The target is an inhibitor of vertebrate lysozyme family protein from unclassified Roseateles.

Target sequence: MNLKNCLLRALFVLACSTSLSAHADYAWDLLKRPEFKSAYLKVLGPKASQSWIAKLLGPSEQATRTTIGGEEYIFANSCKPHACDTDNLAIAFGLVSKQVFVLLHEDSGTNVLFGAPPVAVKAEIEAYYLKSFVAR

Starting nanobody, numbered sequentially like the target: QVQLQESGGGLVQAGGSLRLSCAGSGRIFSTMSMAWFRQAPGKEREFVSSISPEENGAVYRDSVKGRFTIARDNAANAVYLQMNSLKPEDTAVYYCAAYNLELPLVYWGQGTQVTVSS

This is the structural model for those sequences.
């Protein structure tokens, strides 16, 4: 956004926050949706004990939308502040099914795919992850 | 362990077709996903297409959907990119990649030049 998001005094500050939430353009914006937050924390289980994973406040590119099997998905990425090349993740969120899938990479070695996505969704989240963190 | 070599690039007029091939060495090829990326001068490398070892796992960048087709031949240890209705904006170096993100492995080829003239 431009200065429009912040032109109004106190109410505009709240509207700016609401406008940013209404855009749903970054990983942290997804957490403002109760159905996403519930499913996200559930599929991550113990991994959600890490703040950068639970809060998604690290660097994030603008989310994208992709239709898979007739259902619209939101794809978003995030990474650990100051460690984006070694600790990062990609998220797929189905707007109809309300299912969440996560591909998590940690410096400790292995990538883990959470939520047991169907083949087509797995392929899309992998392509999204490659674009986000491997092929810059 | 895995080595990839692209071929089939060249100069073609707009509206033409090319078929890129990526030959892999190593015996784990059939268990890996394969992808094509491209990079035009002064631009970031961008995803073009991928294909999983499972059925129904082909993914395409929106701008190439319907024009490009990815296919794999596990017996030949190869992946192909059929590129139809080529446009000048498809001009780039095309890279083959093999990956298994559950084992943080990404292997890259050296690239093949595709030039589409108007």
């Amino acid at each position: 956004m431009n200065l429009k998001n912040c032109l109004l005094r106190a109410l505009f500050v709240l509207a700016c926050s609401t406008s940013l939430s209404a855009h749903a353009d970054y990983a942290w914006d997804l957490l403002k949706r109760p159905e996403f937050k519930s499913a996200y924390l559930k599929v991550l289980g113990p991994k959600a004990s890490q703040s950068w994973i639970a809060k998604l406040l690290g660097p994030s590119e603008q989310a994208t939308r992709t239709t898979i099997g007739g259902e619209e998905y939101i794809f978003a990425n995030s990474c650990k502040p100051h460690a984006c090349d070694t600790d990062n993740l990609a998220i797929a969120f189905g707007l109809v099914s309300k299912q969440v899938f996560v591909l998590l990479h940690e410096d400790s070695g292995t990538n883990v795919l959470f939520g047991a996505p169907p083949v087509a969704v797995k392929a899309e989240i992998e392509a999204y992850y490659l674009k986000s963190f491997v092929a810059r | 362990q895995v080595q990839l070599q692209e071929s089939g690039g060249g100069l073609v007029q707009a509206g033409g077709s090319l078929r890129l091939s990526c030959a892999g060495s190593g015996r784990i090829f059939s268990t890996m996903s394969m992808a094509w990326f491209r990079q035009a001068p002064g631009k970031e490398r961008e995803f073009v297409s991928s294909i999983s070892p499972e059925e129904n796992g082909a993914v395409y960048r929106d701008s190439v959907k319907g024009r490009f087709t990815i296919a794999r031949d596990n017996a030949a240890n190869a992946v192909y990119l059929q590129m139809n209705s080529l446009k000048p904006e498809d001009t780039a170096v095309y890279y083959c990649a093999a990956y298994n993100l559950e084992l943080p492995l990404v292997y890259w080829g050296q690239g093949t030049q595709v030039t589409v003239s108007s």

All structures and binding effects here are computational predictions, with no experimental measurements behind them.

The first mutant is V59I, in the nanobody's CDR2, where valine rests against A123, E124 and A127 on a target helix. The result is a large predicted loss, so the starting design remains the reference. No reliable pose emerges for the mutant. One possibility is that valine fits so closely over the two alanines that even an extra methylene is hard to accommodate.

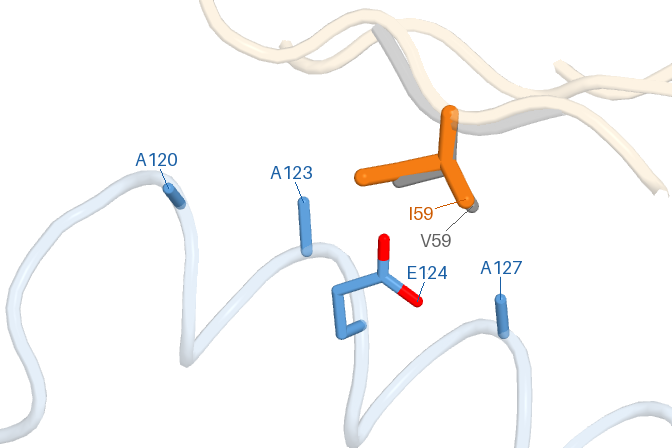
V59I laid onto the earlier design's pose near target A123, E124 and A127, with the old side chain gray, the new one orange and the target's residues blue. The close-ups each come from a single predicted structure, whose polar contacts are dashed; the text counts only contacts that most of the models share.

P104E changes a CDR3 proline that packs against the target's T110. It is predicted to be tolerated, with no clear benefit, and is not kept. Glutamate still touches T110 and adds a hydrogen bond to the target's H105, while the pose shifts. That bond may only repay the cost of taking a charged group partly out of water.

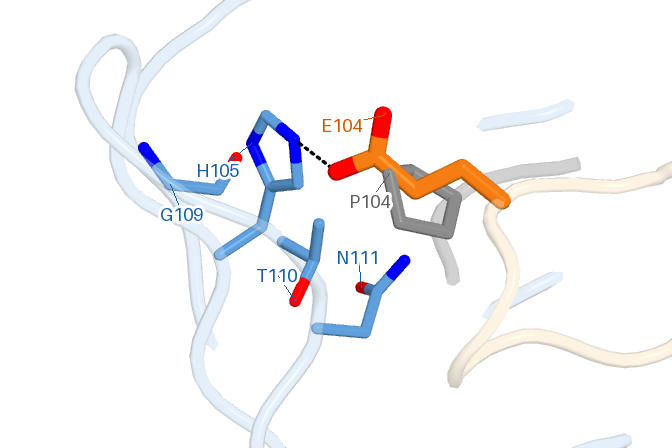
P104E beside target H105, T110 and N111.

Y99F/E102L alters two CDR3 residues: Y99 lies against the target's E126 and L130, while E102 only grazes T110, N111, L113 and K122. The pair is predicted to improve binding and becomes the reference. F99 holds on to L130, L102 packs against N111, and the nanobody's W108 reaches target A135. Shedding polar groups that had no steady bonding partner on the target may help, though this mutant cannot separate the two changes.

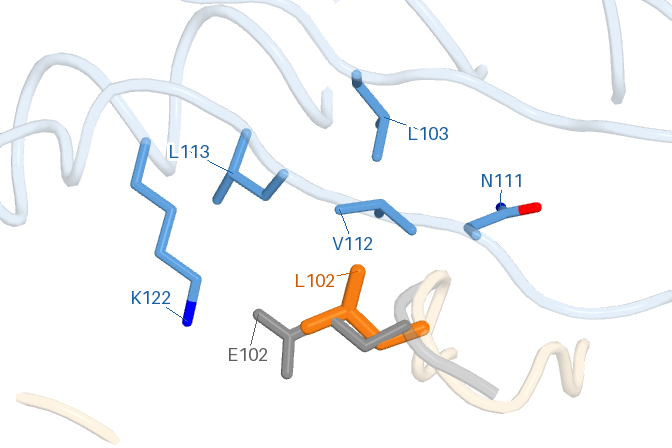
E102L among target L103, N111, L113 and K122.

In CDR2, E54Y replaces a glutamate that touches the target's V119 and forms a salt bridge with K122. This is predicted to weaken binding severely, and E54 stays. The mutant has no dependable pose to inspect, but tyrosine cannot supply the negative charge that pairs with the lysine, and its ring may also be too bulky.

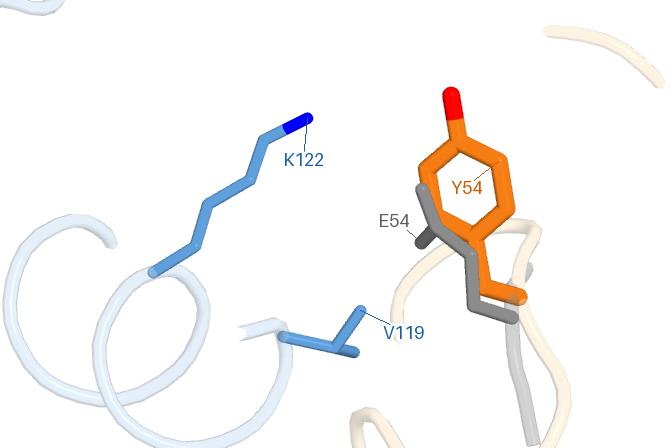
E54Y with target V119 and K122.

S50T/L101N/L102F/L103I combines one CDR2 change with three in CDR3. The nanobody's L101 nestles among target L103, E126, Y129 and L130, with a backbone hydrogen bond to N111. L102 also touches N111, while S50 and the nanobody's own L103 hardly meet the target. The combination is predicted to impair binding and is dropped.

In a shifted pose, T50 reaches A127, F102 moves to T110 and I103 stays peripheral. N101 bonds to N111 through the backbone but loses all of leucine's packing. A polar amide in that largely hydrophobic pocket is a plausible culprit, although it is not tested alone.

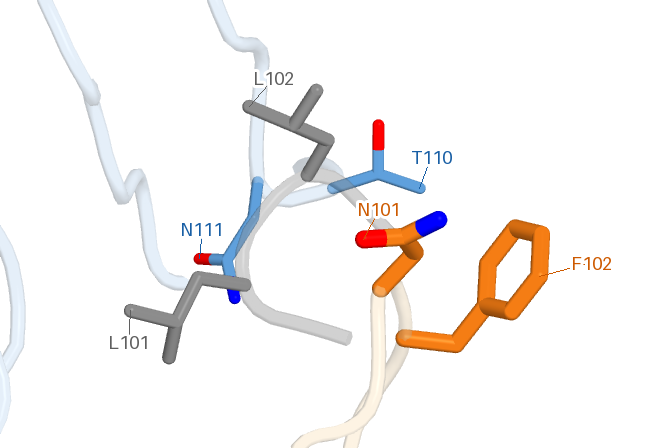
L101N and L102F near target T110 and N111, with the old binder laid onto the new pose.

G57V adds a side chain to a CDR2 position that only brushes the target's V119 and A123. It gives a predicted gain and joins the reference. Valine packs on A123, and the nanobody's nearby E55 now meets V119. A small hydrophobic group probably covers helix surface that glycine left open.

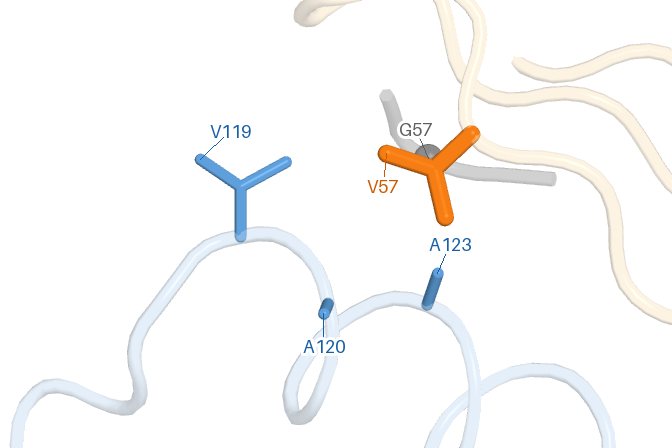
G57V beside target V119, A120 and A123.

V59Y puts an aromatic ring in place of the valine over target A123, E124 and A127. The change is predicted to be very damaging and is discarded. Tyrosine keeps those contacts and adds hydrogen bonds to E124 and the backbone of A120. Elsewhere, however, the nanobody's F47 leaves A127 and L101 loses L130. The ring seems to disturb how the nanobody sits on the helix, at a cost the new bonds do not cover.

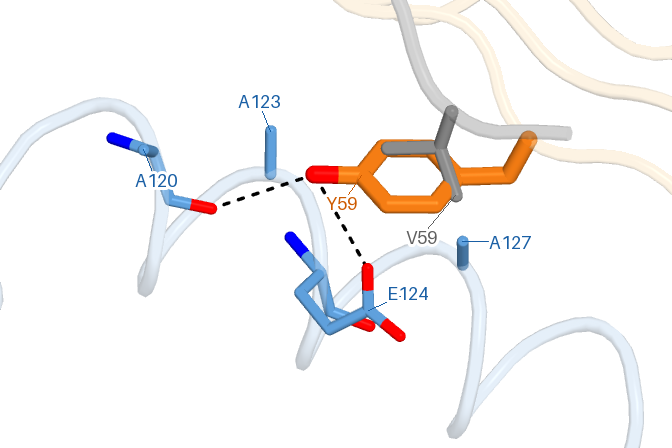
V59Y against target A120, A123, E124 and A127.

V106A shortens a CDR3 residue that touches the target's V134. A large predicted loss follows, leaving the reference unchanged. Alanine still reaches V134, but the pose shifts, and at the far end of the interface the salt bridge from E54 to target K122 breaks. Perhaps the nanobody tilts to close the gap left by the smaller side chain.

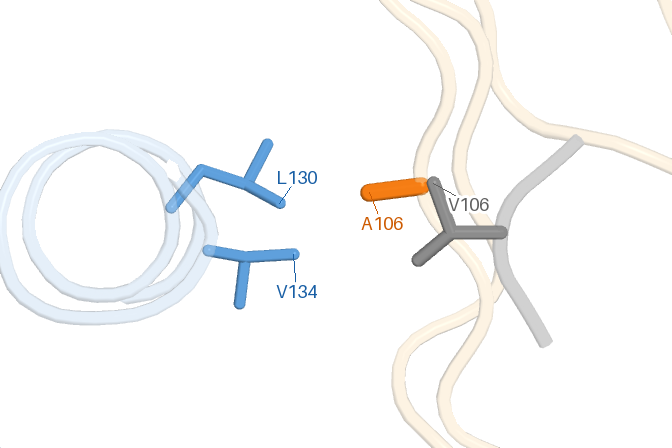
V106A next to target L130 and V134.

V106I instead lengthens the valine facing target V134. It is predicted to strengthen binding, and the reference takes it on. Isoleucine retains the contact, and the framework residue F47 gains one with target L130. Together with the alanine result, this suggests that the position rewards enough hydrophobic bulk to fill the space beside V134.

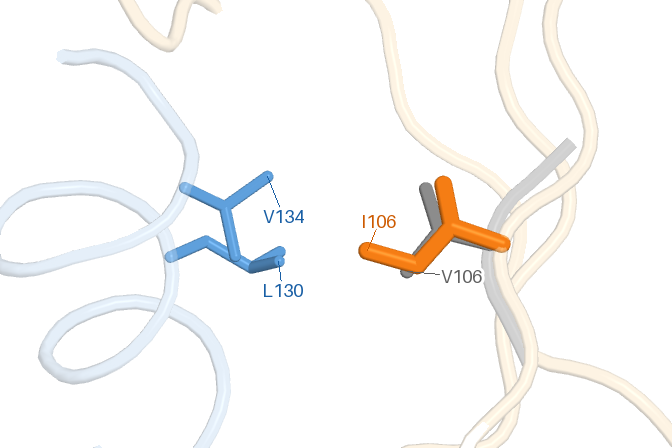
V106I next to target L130 and V134.

I28G/P53V/E55Q/P104G spans all three CDRs. Neither I28 nor P53 touches the target consistently, E55 rests on V119, and P104 now lies against N111. The set is predicted to be advantageous, and all four changes carry forward.

G28 and V53 remain away from the target, Q55 keeps V119, and G104 only skims N111. The nanobody's F37 gains V134, but L102 loses N111 and E54 comes near the like-charged E126. These contacts do not explain the gain well. Losing two prolines and a negative charge could help the loops settle, but no single change can be credited.

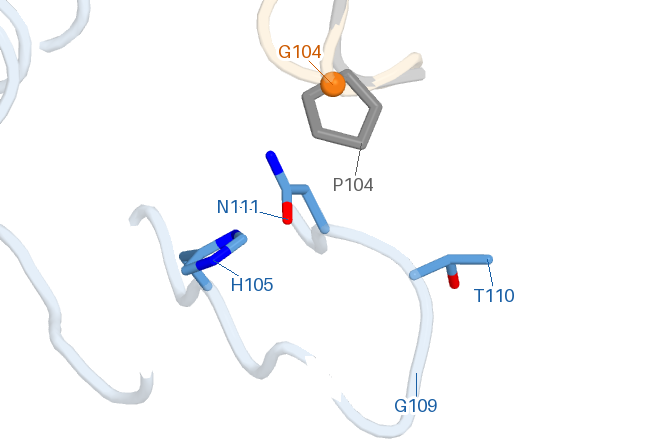
P104G near target H105, T110 and N111.

S52R/V59T changes a CDR2 serine that scarcely reaches target A123, along with the valine over A123, E124 and A127. The predicted effect is a loss, and neither change is kept. T59 preserves valine's contacts. R52 forms a salt bridge with E126, but it also crowds the positively charged K122, and the nanobody's E54 loses both K122 and V119. The arginine may simply trade away a better interaction, while threonine's hydroxyl could be unwelcome over the alanines.

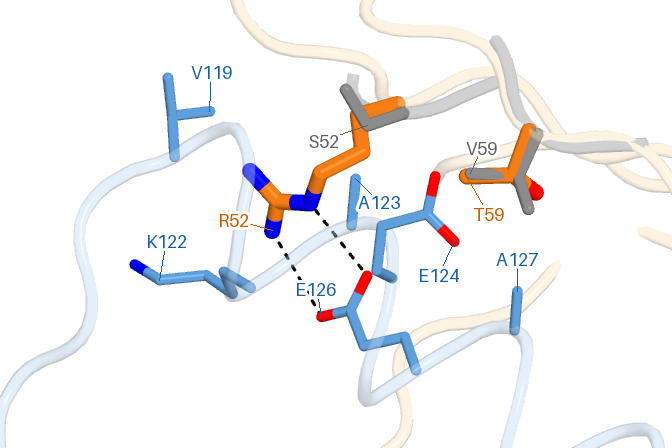
V59T and S52R along target K122, A123, E124, E126 and A127.

S52Y/V59L/F99L/L101I revisits the same two CDR2 positions. It also changes F99, currently against target E126 and L130, and L101, in the pocket of target L103, E126, Y129 and L130. This mutant is predicted to impair binding heavily and is set aside. Y52 spreads from V119 to E126, L59 and I101 keep their predecessors' contacts, and L99 holds only L130. The nanobody's F47 comes off A127, as it did with V59Y, hinting that extra bulk in CDR2 again spoils the fit.

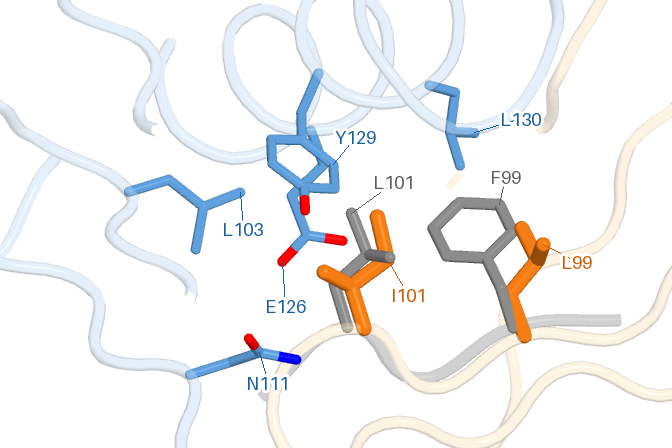
L101I and F99L with target L103, N111, E126, Y129 and L130.

S52V/V57K/F99I/L101H replaces the two CDR2 residues by target A123, the phenylalanine on E126 and L130, and the leucine in the pocket. It brings a large predicted loss, so the reference stands. V52 packs on A123, K57 on A120 and A123, and I99 on L130. H101 makes only a glancing contact with E126, losing both the pocket and the backbone bond to N111. As with asparagine, a polar residue appears to leave the pocket empty, though the other changes may add to the damage.

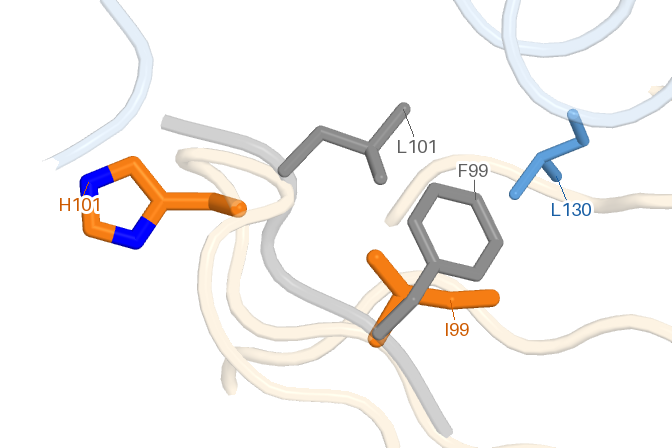
L101H and F99I by target L130, with the old binder laid onto the new pose.

F99Y restores the original tyrosine where phenylalanine touches target E126 and L130. The change is predicted to be neutral, and F99 is retained. Tyrosine makes the same contacts, so the ring seems to matter more than the hydroxyl. This points to E102L as the likelier source of the earlier Y99F/E102L gain, although the surrounding sequence has changed since then.

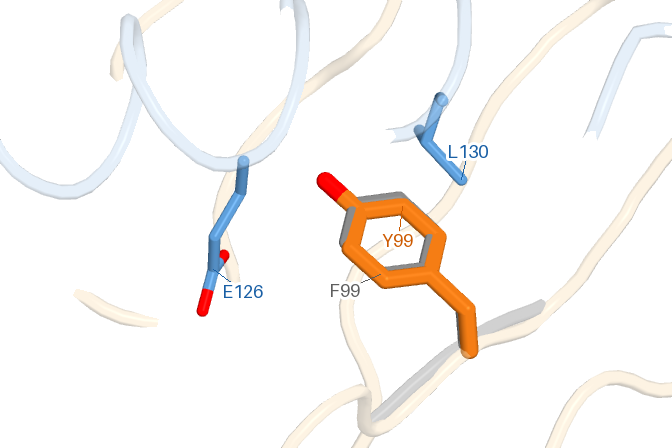
F99Y against target E126 and L130.

L101I, now on its own, changes the branching of the leucine tucked among target L103, E126, Y129 and L130. It is predicted to be tolerated, without displacing the reference. Isoleucine preserves the packing and the backbone bond to N111, and the nanobody's L102 regains N111. The pocket apparently accepts either aliphatic shape, so the loss in S52Y/V59L/F99L/L101I probably came from the other changes.

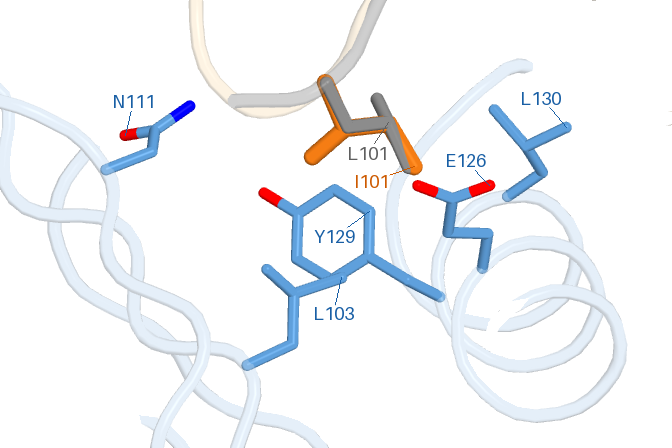
L101I among target L103, N111, E126, Y129 and L130.

In A35L/S52G/V57I/F99Y, the CDR1 alanine barely reaches target L130 and S52 barely reaches A123, while V57 packs on A123 and F99 on E126 and L130. The mutant is predicted to weaken binding and is not adopted. L35 now touches L130, G52 has no lasting contact, I57 extends to V119, and Y99 adds a hydrogen bond to N111. Meanwhile the framework's F37 and F47 both lose L130, and F37 loses V134. Since F99Y alone was neutral, one reasonable guess is that L35 pushes these rings away from their partners.

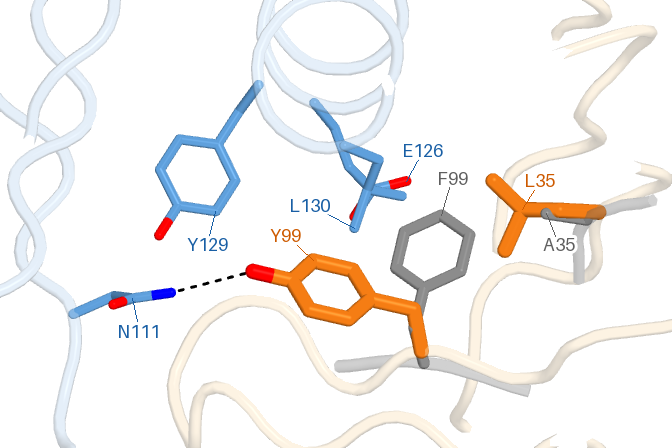
F99Y and A35L around target N111, E126, Y129 and L130.

V59S/F99W/L101M/L102F changes the valine over target A123, E124 and A127, together with three CDR3 residues: F99 on E126 and L130, L101 in its pocket, and L102, now against L113. It is predicted to be damaging, and the reference holds. W99 makes broad contacts, including Y129 and L130, and hydrogen bonds to E126, while F102 bonds to N111 through the backbone. But M101 lacks leucine's contacts with Y129 and L130, and S59 exchanges valine's packing for a hydrogen bond to E124. The lost packing may outweigh the additions.

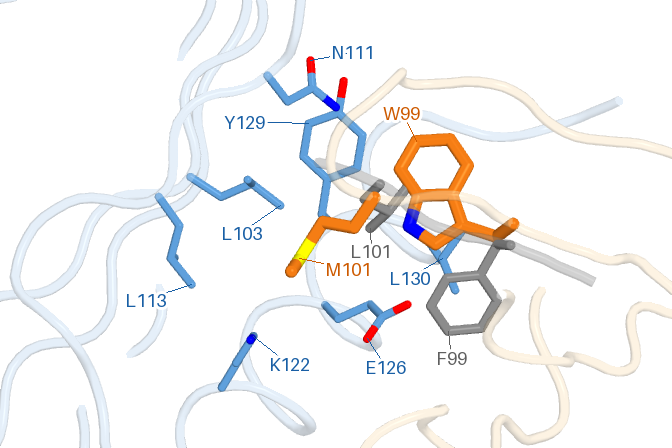
L101M and F99W with target L103, N111, E126, Y129 and L130.

V59N/F99R places polar side chains where valine covers target A123, E124 and A127 and phenylalanine meets E126 and L130. The pair is predicted to impair binding severely and is rejected. No trustworthy pose is found, so the cause is uncertain, but both changes remove hydrophobic cover from the helix.

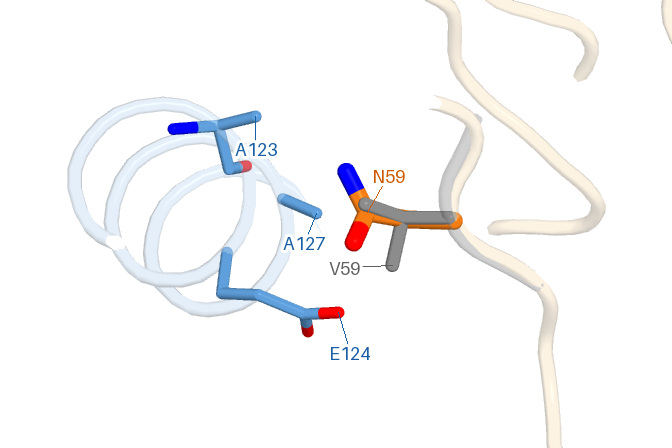
V59N laid onto the earlier design's pose near target A123, E124 and A127.

The best design overall is the reference reached with I28G/P53V/E55Q/P104G, which also carries Y99F, E102L, G57V and V106I. It shows a large predicted gain over the start and has a confidently modelled interface.

Final sequence: QVQLQESGGGLVQAGGSLRLSCAGSGRGFSTMSMAWFRQAPGKEREFVSSISVEQNVAVYRDSVKGRFTIARDNAANAVYLQMNSLKPEDTAVYYCAAFNLLLGLIYWGQGTQVTVSS

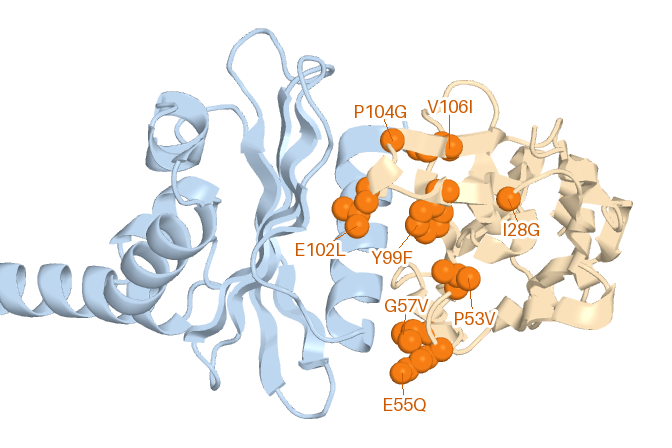
The whole final complex, with the target pale blue, the binder pale orange and the side chains that differ from the start as orange spheres.

For this target, the predictions favor close hydrophobic packing along the helical surface from V119 to V134. Over target A123 and A127, they favor valine at nanobody positions 57 and 59, and every mutant that replaced V59 fared worse. Position 101 suits leucine or isoleucine, filling the pocket of target L103, E126, Y129 and L130 while its backbone bonds to N111. Phenylalanine or tyrosine at 99 covers L130 with help from the framework's F37 and F47, and isoleucine at 106 fits against V134. Leucine at 102 appears preferable to glutamate, and E54 is best kept for its salt bridge with target K122.

The predictions argue against enlarging V59 or shrinking position 106 to alanine. Less directly, they discourage polar residues at 101 and bulky ones at 35 or 52. Added hydrogen bonds and salt bridges did not rescue mutants that disturbed the existing fit.